# A nanobody at the strands and loops of transcription elongation factor GreAB

The target is transcription elongation factor GreAB from a Syntrophomonadaceae bacterium: MGKTKLSFPVLEKLQTHLACIEEEKCQLMDRIFPHISQERADFENELENYVDQLSRFIKSAKKSETQVDSVPFVVIGSEVTVLDLKRKKPLTFKLVGPCDDSKSGCISCMSPVGRSLVLRKVDEAVSVEVPAGLFQYRVQAINM

The starting binder is a nanobody of 112 residues: EVQLVESGGGLVQAGGSLRLSCVASGITVEYEILAWYRQPPGNERDWVATIKGDKLEYADSVKGRFTVSRDNAKNTLYLQMNSLEPEDTATYYCWDFANEIWGQGTLVTVSS

Predicted structure:
């Protein structure tokens, strides 16, 4: 039960993000998965889990006046550094979501790699099945 | 469906130049994190260059000789290769990070 310190601006950003997802959930589901399917059900479960985990984190976080923000898992809107375990090359990028503007050099949380990163912890090794086979990486850093 | 198609490879003399193209569909080249890799005969794929937003990064072995650019209207990523050396002989691949999609590759052979 780690106690994480968050600055007021970061805490507000996370609360706004959570509120946006909760308000837009049905529209988001219908836009991405317009038909009943297993993929739709899986995505809905993932989204509900994300909202639950983020809500619990926000409720448990300690408020801090300092700019030091240590988040324990990947949240949408964070800057993430991953290490590709085969190529041993780190890559840093911002993870963006449905409530964020699309930006060059960012990774959508809806992309296969982006989706696999959500809620992952620092030092966690992750395997993602992609058309080219199995992509394996380790989360090295998460910054807000 | 995301698809990447490389072209422009061929046989070239040492000291020569070649431009590779990677035409994308299912993604917008302007927004994606894209890279070039190469696989020399009998070896593993090596990183060549990455474009992330306006930021360009190159492997030390190609700095000053290779240039990455893109044409957003054609949804195409380019690799301009100058001052080619026999060690640059490889199959060159375009890669999209977010989807972990590779193209089929285009062979570059540099003769002495």
């Amino acid at each position: 039960m780690g106690k994480t310190k968050l600055s007021f601006p970061v805490l507000e950003k996370l609360q706004t993000h959570l509120a946006c997802i909760e308000e837009e959930k049905c529209q988001l589901m219908d836009r991405i998965f317009p038909h009943i399917s297993q993929e739709r059900a899986d995505f809905e479960n993932e989204l509900e889990n994300y909202v639950d985990q983020l809500s619990r984190f926000i409720k448990s976080a300690k408020k801090s006046e300092t700019q030091v923000d240590s988040v324990p898992f990947v949240v949408i809107g964070s800057e993430v550094t991953v290490l590709d375990l085969k190529r041993k090359k780190p890559l840093t990028f911002k993870l963006v979501g449905p409530c964020d503007d699309s930006k060059s050099g960012c990774i959508s949380c809806m992309s296969p790699v982006g989706r696999s990163l959500v809620l992952r912890k620092v030092d966690e090794a992750v395997s993602v099945e992609v058309p080219a086979g199995l992509f394996q990486y380790r989360v090295q850093a998460i910054n807000m | 469906e995301v698809q990447l198609v490389e072209s422009g490879g061929g046989l070239v003399q040492a000291g020569g130049s070649l431009r590779l193209s990677c035409v994308a569909s299912g993604i917008t080249v302007e927004y994606e994190i894209l890279a070039w890799y190469r696989q020399p005969p009998g070896n593993e794929r090596d990183w060549v260059a990455t474009i992330k937003g306006d930021k360009l990064e190159y492997a030390d072995s190609v700095k000053g000789r290779f240039t990455v650019s893109r044409d957003n209207a054609k949804n195409t990523l380019y690799l301009q290769m100058n001052s080619l050396e026999p060690e640059d002989t490889a199959t060159y691949y375009c890669w999209d990070f977010a989807n972990e999609i590779w193209g089929q590759g285009t062979l570059v052979t540099v003769s002495s």

The target site includes strand residues Leu91, Phe93, Val128, Val130 and Phe135, helical Pro112 and Val113, and a loop from Ser102 to Ile107. Charged Asp84, Arg87 and Lys89 lie along one side. Numbering is sequential along each chain and follows no antibody scheme.

Every structure and effect here comes from computation, and none has been confirmed by experiment. Each trial makes a swap in the running best and is judged against it.

## Where CDR1 and CDR3 meet the target

Problem: The binder's Phe97, in CDR3, rests against the target's Leu91, Phe93, Ile107, Val113 and Phe135. What does F97G do?

Solution: The variant is predicted to bind far more weakly, and no reliable pose emerges. Glycine has no side chain, so it probably leaves this hydrophobic patch unfilled. Phe97 stays.

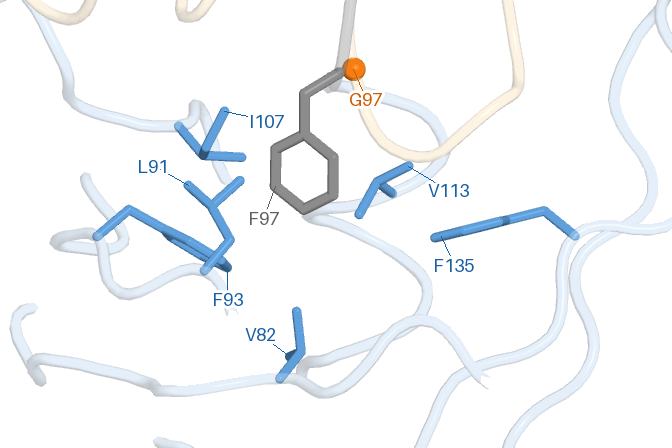
F97G overlaid on the earlier pose near target Leu91, Phe93, Ile107, Val113 and Phe135, with the old side chain gray, the new residue orange and the target blue. Throughout, dashed lines are the polar contacts of just the one model drawn; the text follows the consensus of the predictions, so the two can differ.

Problem: In CDR1, the binder's Tyr31 makes a backbone-to-backbone hydrogen bond with target Gly105. How does Y31L fare?

Solution: It is predicted to bind better and becomes the running best. Leu31 keeps the backbone bond, while binder Phe97 and Glu100 gain contact with target Tyr137. The smaller side chain may let the nanobody settle differently, though the local contacts do not explain the gain.

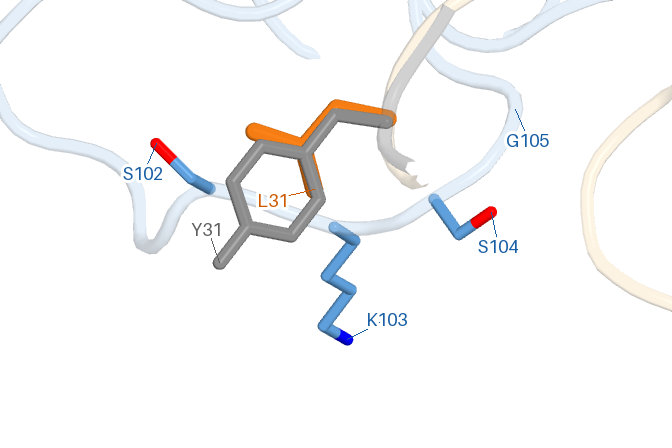
Y31L beside target Ser102, Lys103, Ser104 and Gly105.

Problem: The binder's Glu100, in CDR3, forms a salt bridge with target Arg87 and a hydrogen bond with Tyr137. It also lies against Val130, Phe135 and Tyr137, close to the like charge of Asp84. What follows from E100I?

Solution: The calculation favors it, and Ile100 joins Leu31 in the running best. Isoleucine gives up the polar bonds and nestles against target Val113, Val128, Val130 and Phe135. Binder Trp95 and Phe97 also gain contact with Phe135, while Trp47 replaces Trp95 and Trp102 against Arg87. Removing a charge from a greasy surface near Asp84 probably outweighs the lost salt bridge.

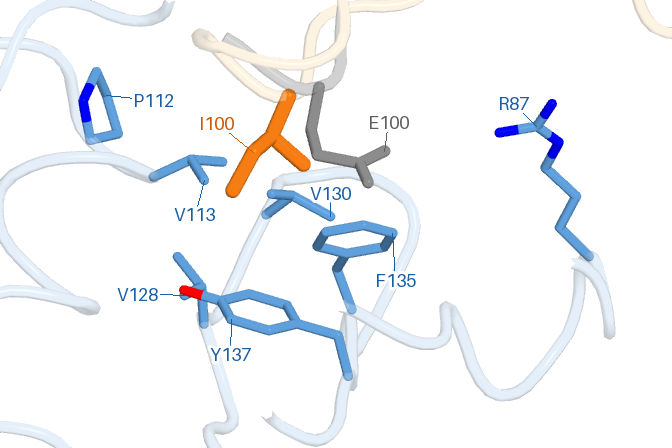
E100I with target Arg87, Val113, Val128, Val130, Phe135 and Tyr137.

## Around the hydrophobic face

Problem: Binder Phe97 sits among the target's Leu91, Phe93, Ile107, Val113 and Phe135. What happens when F97Y adds a hydroxyl to its ring?

Solution: The swap is predicted to be strongly deleterious, leaving the binder's placement uncertain. The hydroxyl may find neither room nor a hydrogen-bond partner among these nonpolar side chains. The running best keeps phenylalanine.

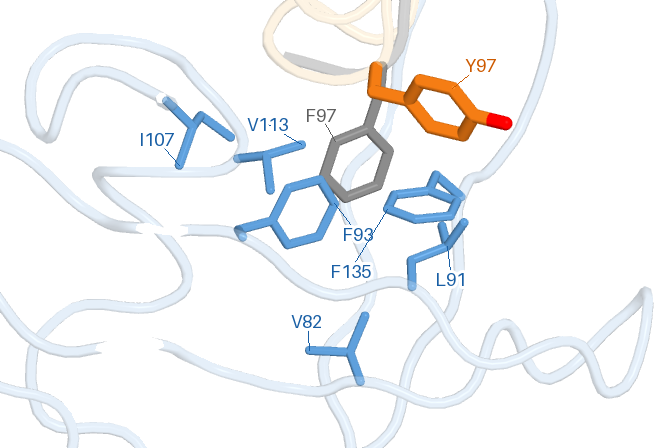
F97Y among target Val82, Leu91, Phe93, Ile107, Val113 and Phe135.

Problem: The binder's Trp95, at the base of CDR3, leans on target Phe135. What is the effect of W95Y?

Solution: This variant is predicted to bind much worse, with no dependable model of the complex, and is dropped. Tyrosine's hydroxyl or ring shape may fit poorly here, but the Phe135 contact alone does not explain so large a loss.

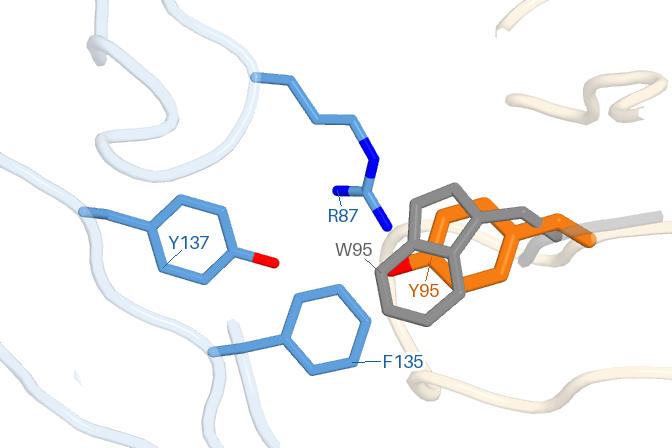
W95Y near target Arg87, Phe135 and Tyr137.

Problem: Binder Ile100 covers target Val113, Val128, Val130 and Phe135. How does I100H compare?

Solution: It is predicted to be about neutral, so Ile100 remains. Histidine reaches the same residues and also touches and hydrogen-bonds to Tyr137. Binder Phe97 trades target Phe135 for Tyr137, and binder Trp102 meets Ala132 and Phe135. Histidine is usually uncharged, and its added bond may offset the cost of placing a polar ring on this surface.

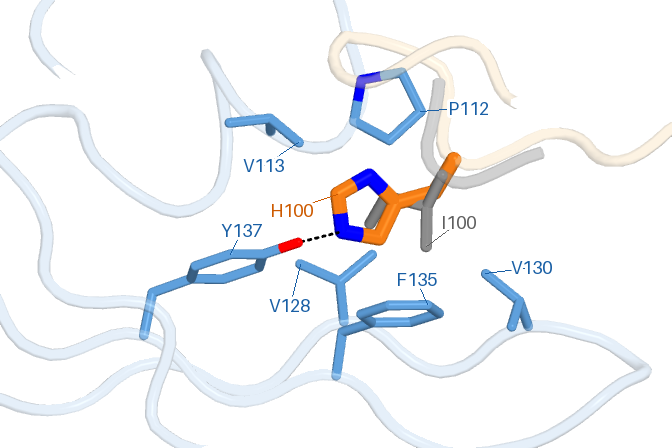
I100H with target Val113, Val128, Val130, Phe135 and Tyr137.

Problem: The binder's Ala98, in CDR3, touches target Ile107 and shares a backbone hydrogen bond with Val113. What comes of A98I?

Solution: The calculation strongly disfavors it and finds no convincing pose. With the backbones this close, a branched side chain probably pushes the chains apart. Ala98 is retained.

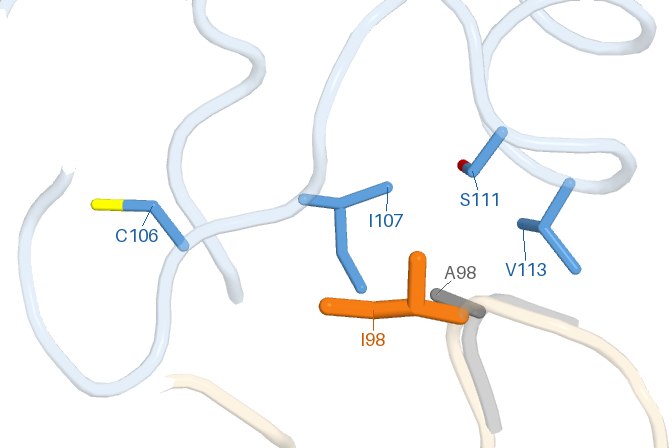
A98I superimposed on the earlier pose, with target Cys106, Ile107, Ser111 and Val113.

Problem: Binder Ile33, in CDR1, lies against target Leu91, Phe93, Gly105 and Ile107. What does I33T change?

Solution: The threonine variant is predicted to bind far more weakly, and its position cannot be modelled with confidence. Threonine keeps the branching but is shorter and polar, so it likely covers less of the patch while burying a hydroxyl. Isoleucine stays.

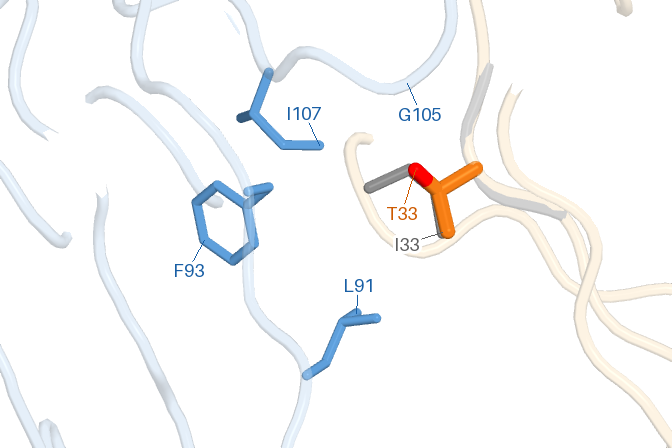
I33T placed on the earlier pose, with target Leu91, Phe93, Gly105 and Ile107.

Problem: The binder's Ile100 contacts target Val113, Val128, Val130 and Phe135. How does the site respond to I100R?

Solution: Arginine is predicted to be highly deleterious, yields no trustworthy pose and is set aside. Since both isoleucine and histidine fare better than either glutamate or arginine, this spot seems to prefer a side chain without a full charge. Arginine's length may add crowding.

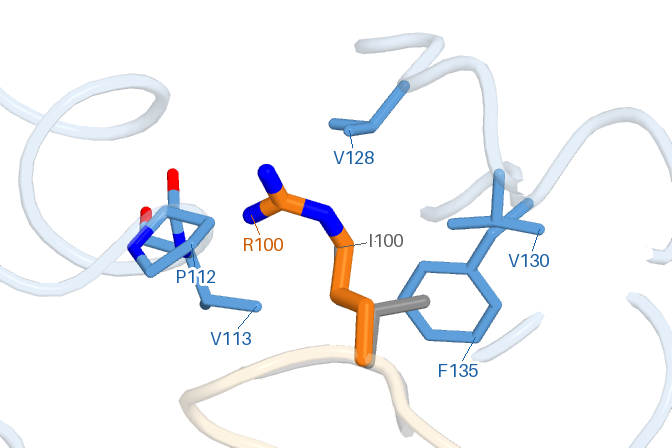
I100R overlaid on the earlier pose, with target Pro112, Val113, Val128, Val130 and Phe135.

Problem: Binder Ala98 sits against target Ile107, its backbone bonded to Val113. What does the aromatic swap A98Y do?

Solution: It is predicted to bind much worse, with no clear docking arrangement. A rigid ring probably needs more room than the methyl group's niche offers, so alanine stays.

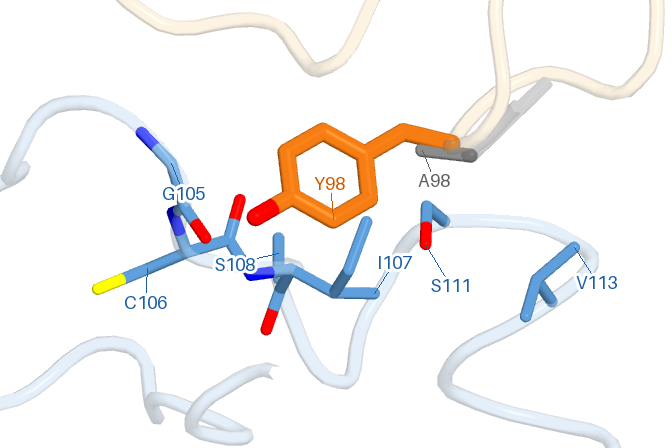
A98Y set on the earlier pose, with target Cys106, Ile107, Ser108, Ser111 and Val113.

Problem: Binder Phe97 touches target Leu91, Phe93, Ile107, Val113 and Phe135. What is the result of F97K?

Solution: Lysine is heavily disfavored by the calculation, which cannot place the binder reliably. The swap likely replaces broad ring contact with a costly buried charge, and it is not carried forward.

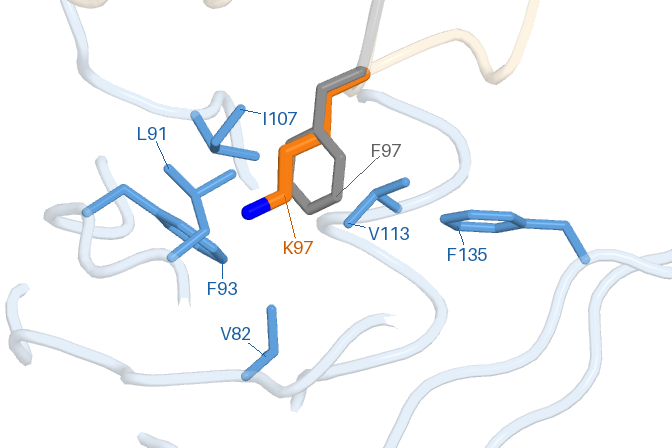
F97K superimposed on the earlier pose, with target Leu91, Phe93, Ile107, Val113 and Phe135.

Problem: The ring of binder Phe97 spans the same patch, from target Leu91 and Phe93 to Phe135. How does F97P fare?

Solution: The variant is predicted to bind far more weakly and has no well-defined pose. Proline is nonpolar, but it has little reach and may distort the CDR3 backbone. The running best is unchanged.

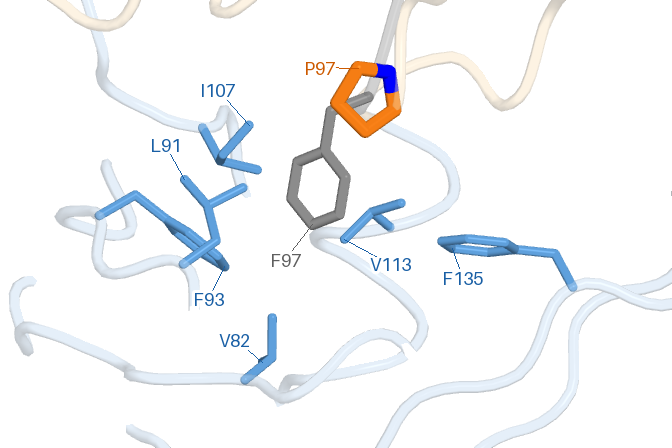
F97P placed on the earlier pose, with target Leu91, Phe93, Ile107, Val113 and Phe135.

Problem: Binder Ala98 meets target Ile107 with its side chain and Val113 with its backbone. What happens with A98M, which brings a flexible, unbranched chain?

Solution: Methionine is predicted to be strongly deleterious, and the modelled complex is unreliable. Branched, aromatic and flexible replacements all fare badly here, which points to size as the likely limit. Ala98 remains.

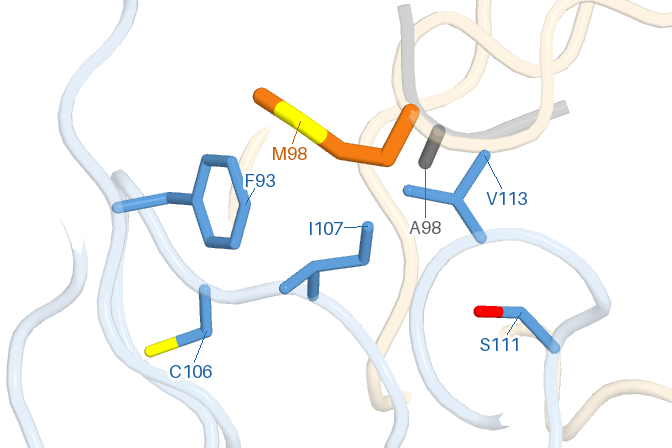
A98M with target Phe93, Cys106, Ile107, Ser111 and Val113.

## CDR2 and the base of CDR3

Problem: The binder's Glu57, in CDR2, forms salt bridges with target Arg87 and Lys89. What does E57R do?

Solution: It is predicted to bind much worse, without a credible pose. Reversing the charge probably turns attraction to these basic residues into repulsion. Glutamate is kept.

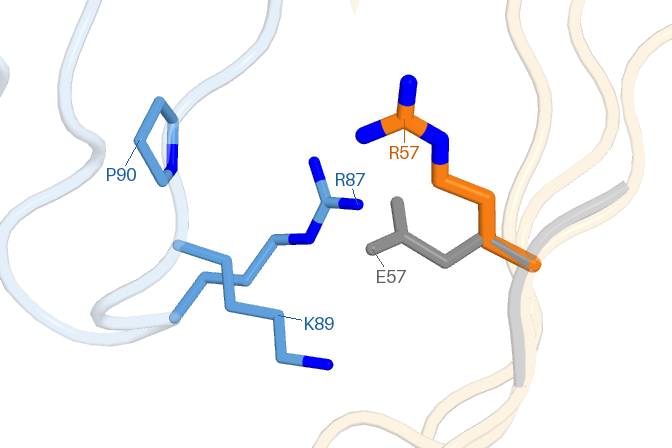
E57R overlaid on the earlier pose, with target Arg87, Lys89 and Pro90.

Problem: Binder Lys52, in CDR2, hydrogen-bonds to the backbone of target Thr92 and rests on Gly105. How does K52R compare?

Solution: The arginine variant is predicted to bind more weakly and is not adopted. It keeps both interactions and also presses against Thr92, so no lost contact explains the result. Its bulkier charged tip may sit less comfortably between strand and loop.

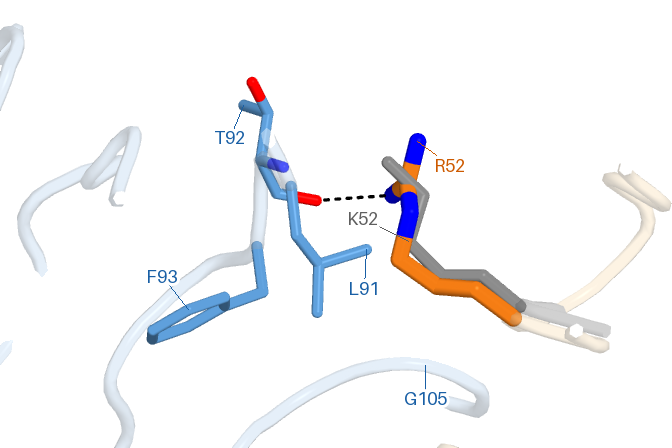
K52R with target Leu91, Thr92, Phe93 and Gly105.

Problem: Next door, binder Gly53 only grazes target Ser104 and Gly105. What is the effect of G53M?

Solution: The calculation disfavors it, so Gly53 stays. Methionine does lie against both residues, but binder Ile100 loses target Phe135 and picks up Pro112. The added bulk may nudge the nanobody out of its better fit, or the CDR2 turn may need glycine's flexibility.

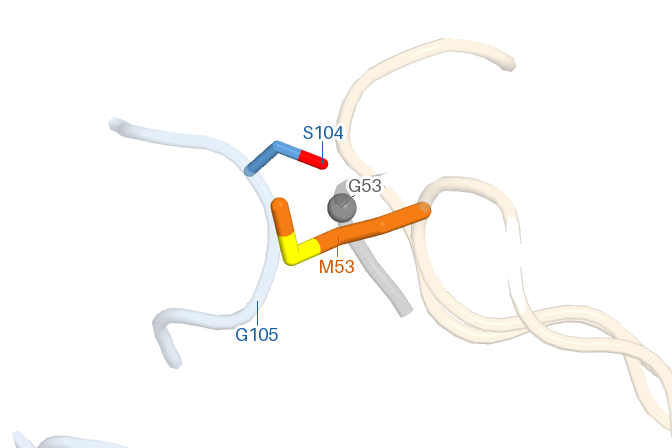
G53M beside target Ser104 and Gly105.

Problem: Binder Trp95 rests on target Phe135. What follows from W95L?

Solution: The swap is predicted to be roughly neutral, and the running best keeps Trp95. Leucine makes no lasting contact with the target. Binder Tyr37 gains a hydrogen bond to target Asp84, and binder Glu44 a salt bridge to Lys86. Meanwhile, target Lys89 loses its bridge with binder Glu57 and nears the like charge of binder Lys63. These shifts may balance out. The Phe135 contact appears dispensable, which leaves tyrosine's large penalty unexplained.

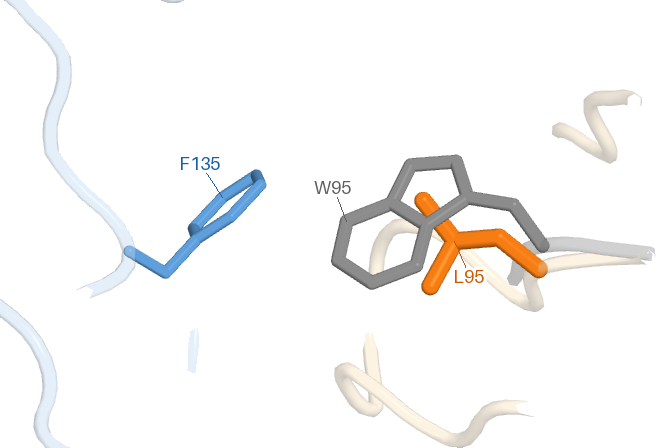
W95L near target Phe135.

Problem: Binder Lys52 bonds to the backbone of target Thr92 and touches Gly105. What comes of K52Q?

Solution: It is predicted to bind more tightly and becomes the running best. Gln52 keeps both interactions and adds a hydrogen bond to the Gly105 backbone. A neutral amide can both donate and accept hydrogen bonds, which probably suits this gap better than the charged tip of lysine or arginine.

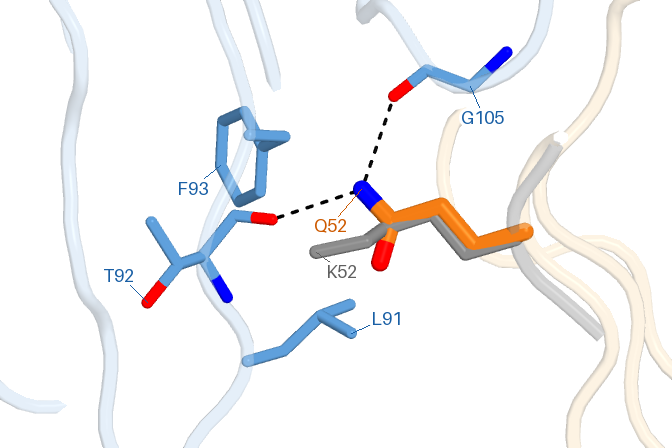
K52Q with target Leu91, Thr92, Phe93 and Gly105.

## The whole interface

The best design overall carries Y31L/K52Q/E100I. It is predicted to bind far better than the starting nanobody, with a confidently modelled interface.

Its sequence is: EVQLVESGGGLVQAGGSLRLSCVASGITVELEILAWYRQPPGNERDWVATIQGDKLEYADSVKGRFTVSRDNAKNTLYLQMNSLEPEDTATYYCWDFANIIWGQGTLVTVSS

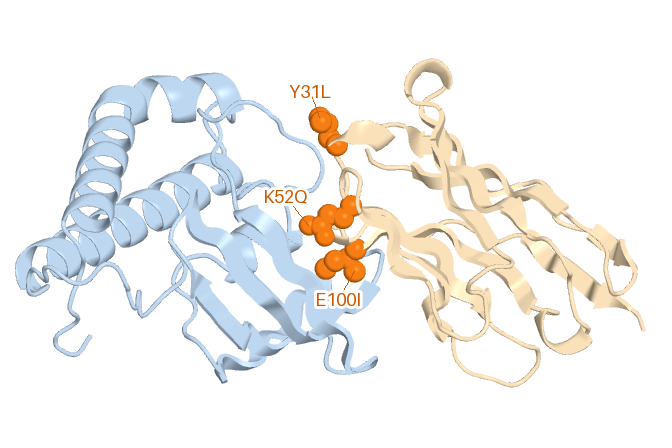
The final complex, with the target pale blue, the binder pale orange and the side chains that differ from the start as orange spheres.

The predictions favor a closely fitted hydrophobic center, with binder Phe97 and Ile33 covering target Leu91, Phe93 and Ile107. Beside them, position 98 should stay as small as alanine, with its backbone bonded to target Val113. Position 100 is best left uncharged, with isoleucine or histidine against the target's valines and Phe135.

Around that center, the calculations prefer leucine to tyrosine at binder position 31, glutamine at 52 to bond with the target backbone, and glycine over methionine at 53. They favor keeping acidic Glu57 toward target Arg87 and Lys89. Position 95 accepts tryptophan or leucine, but tyrosine is disfavored.

The changes the predictions warn against most are shrinking or adding polarity to binder residues 33 and 97, enlarging residue 98, and putting arginine at 57 or 100.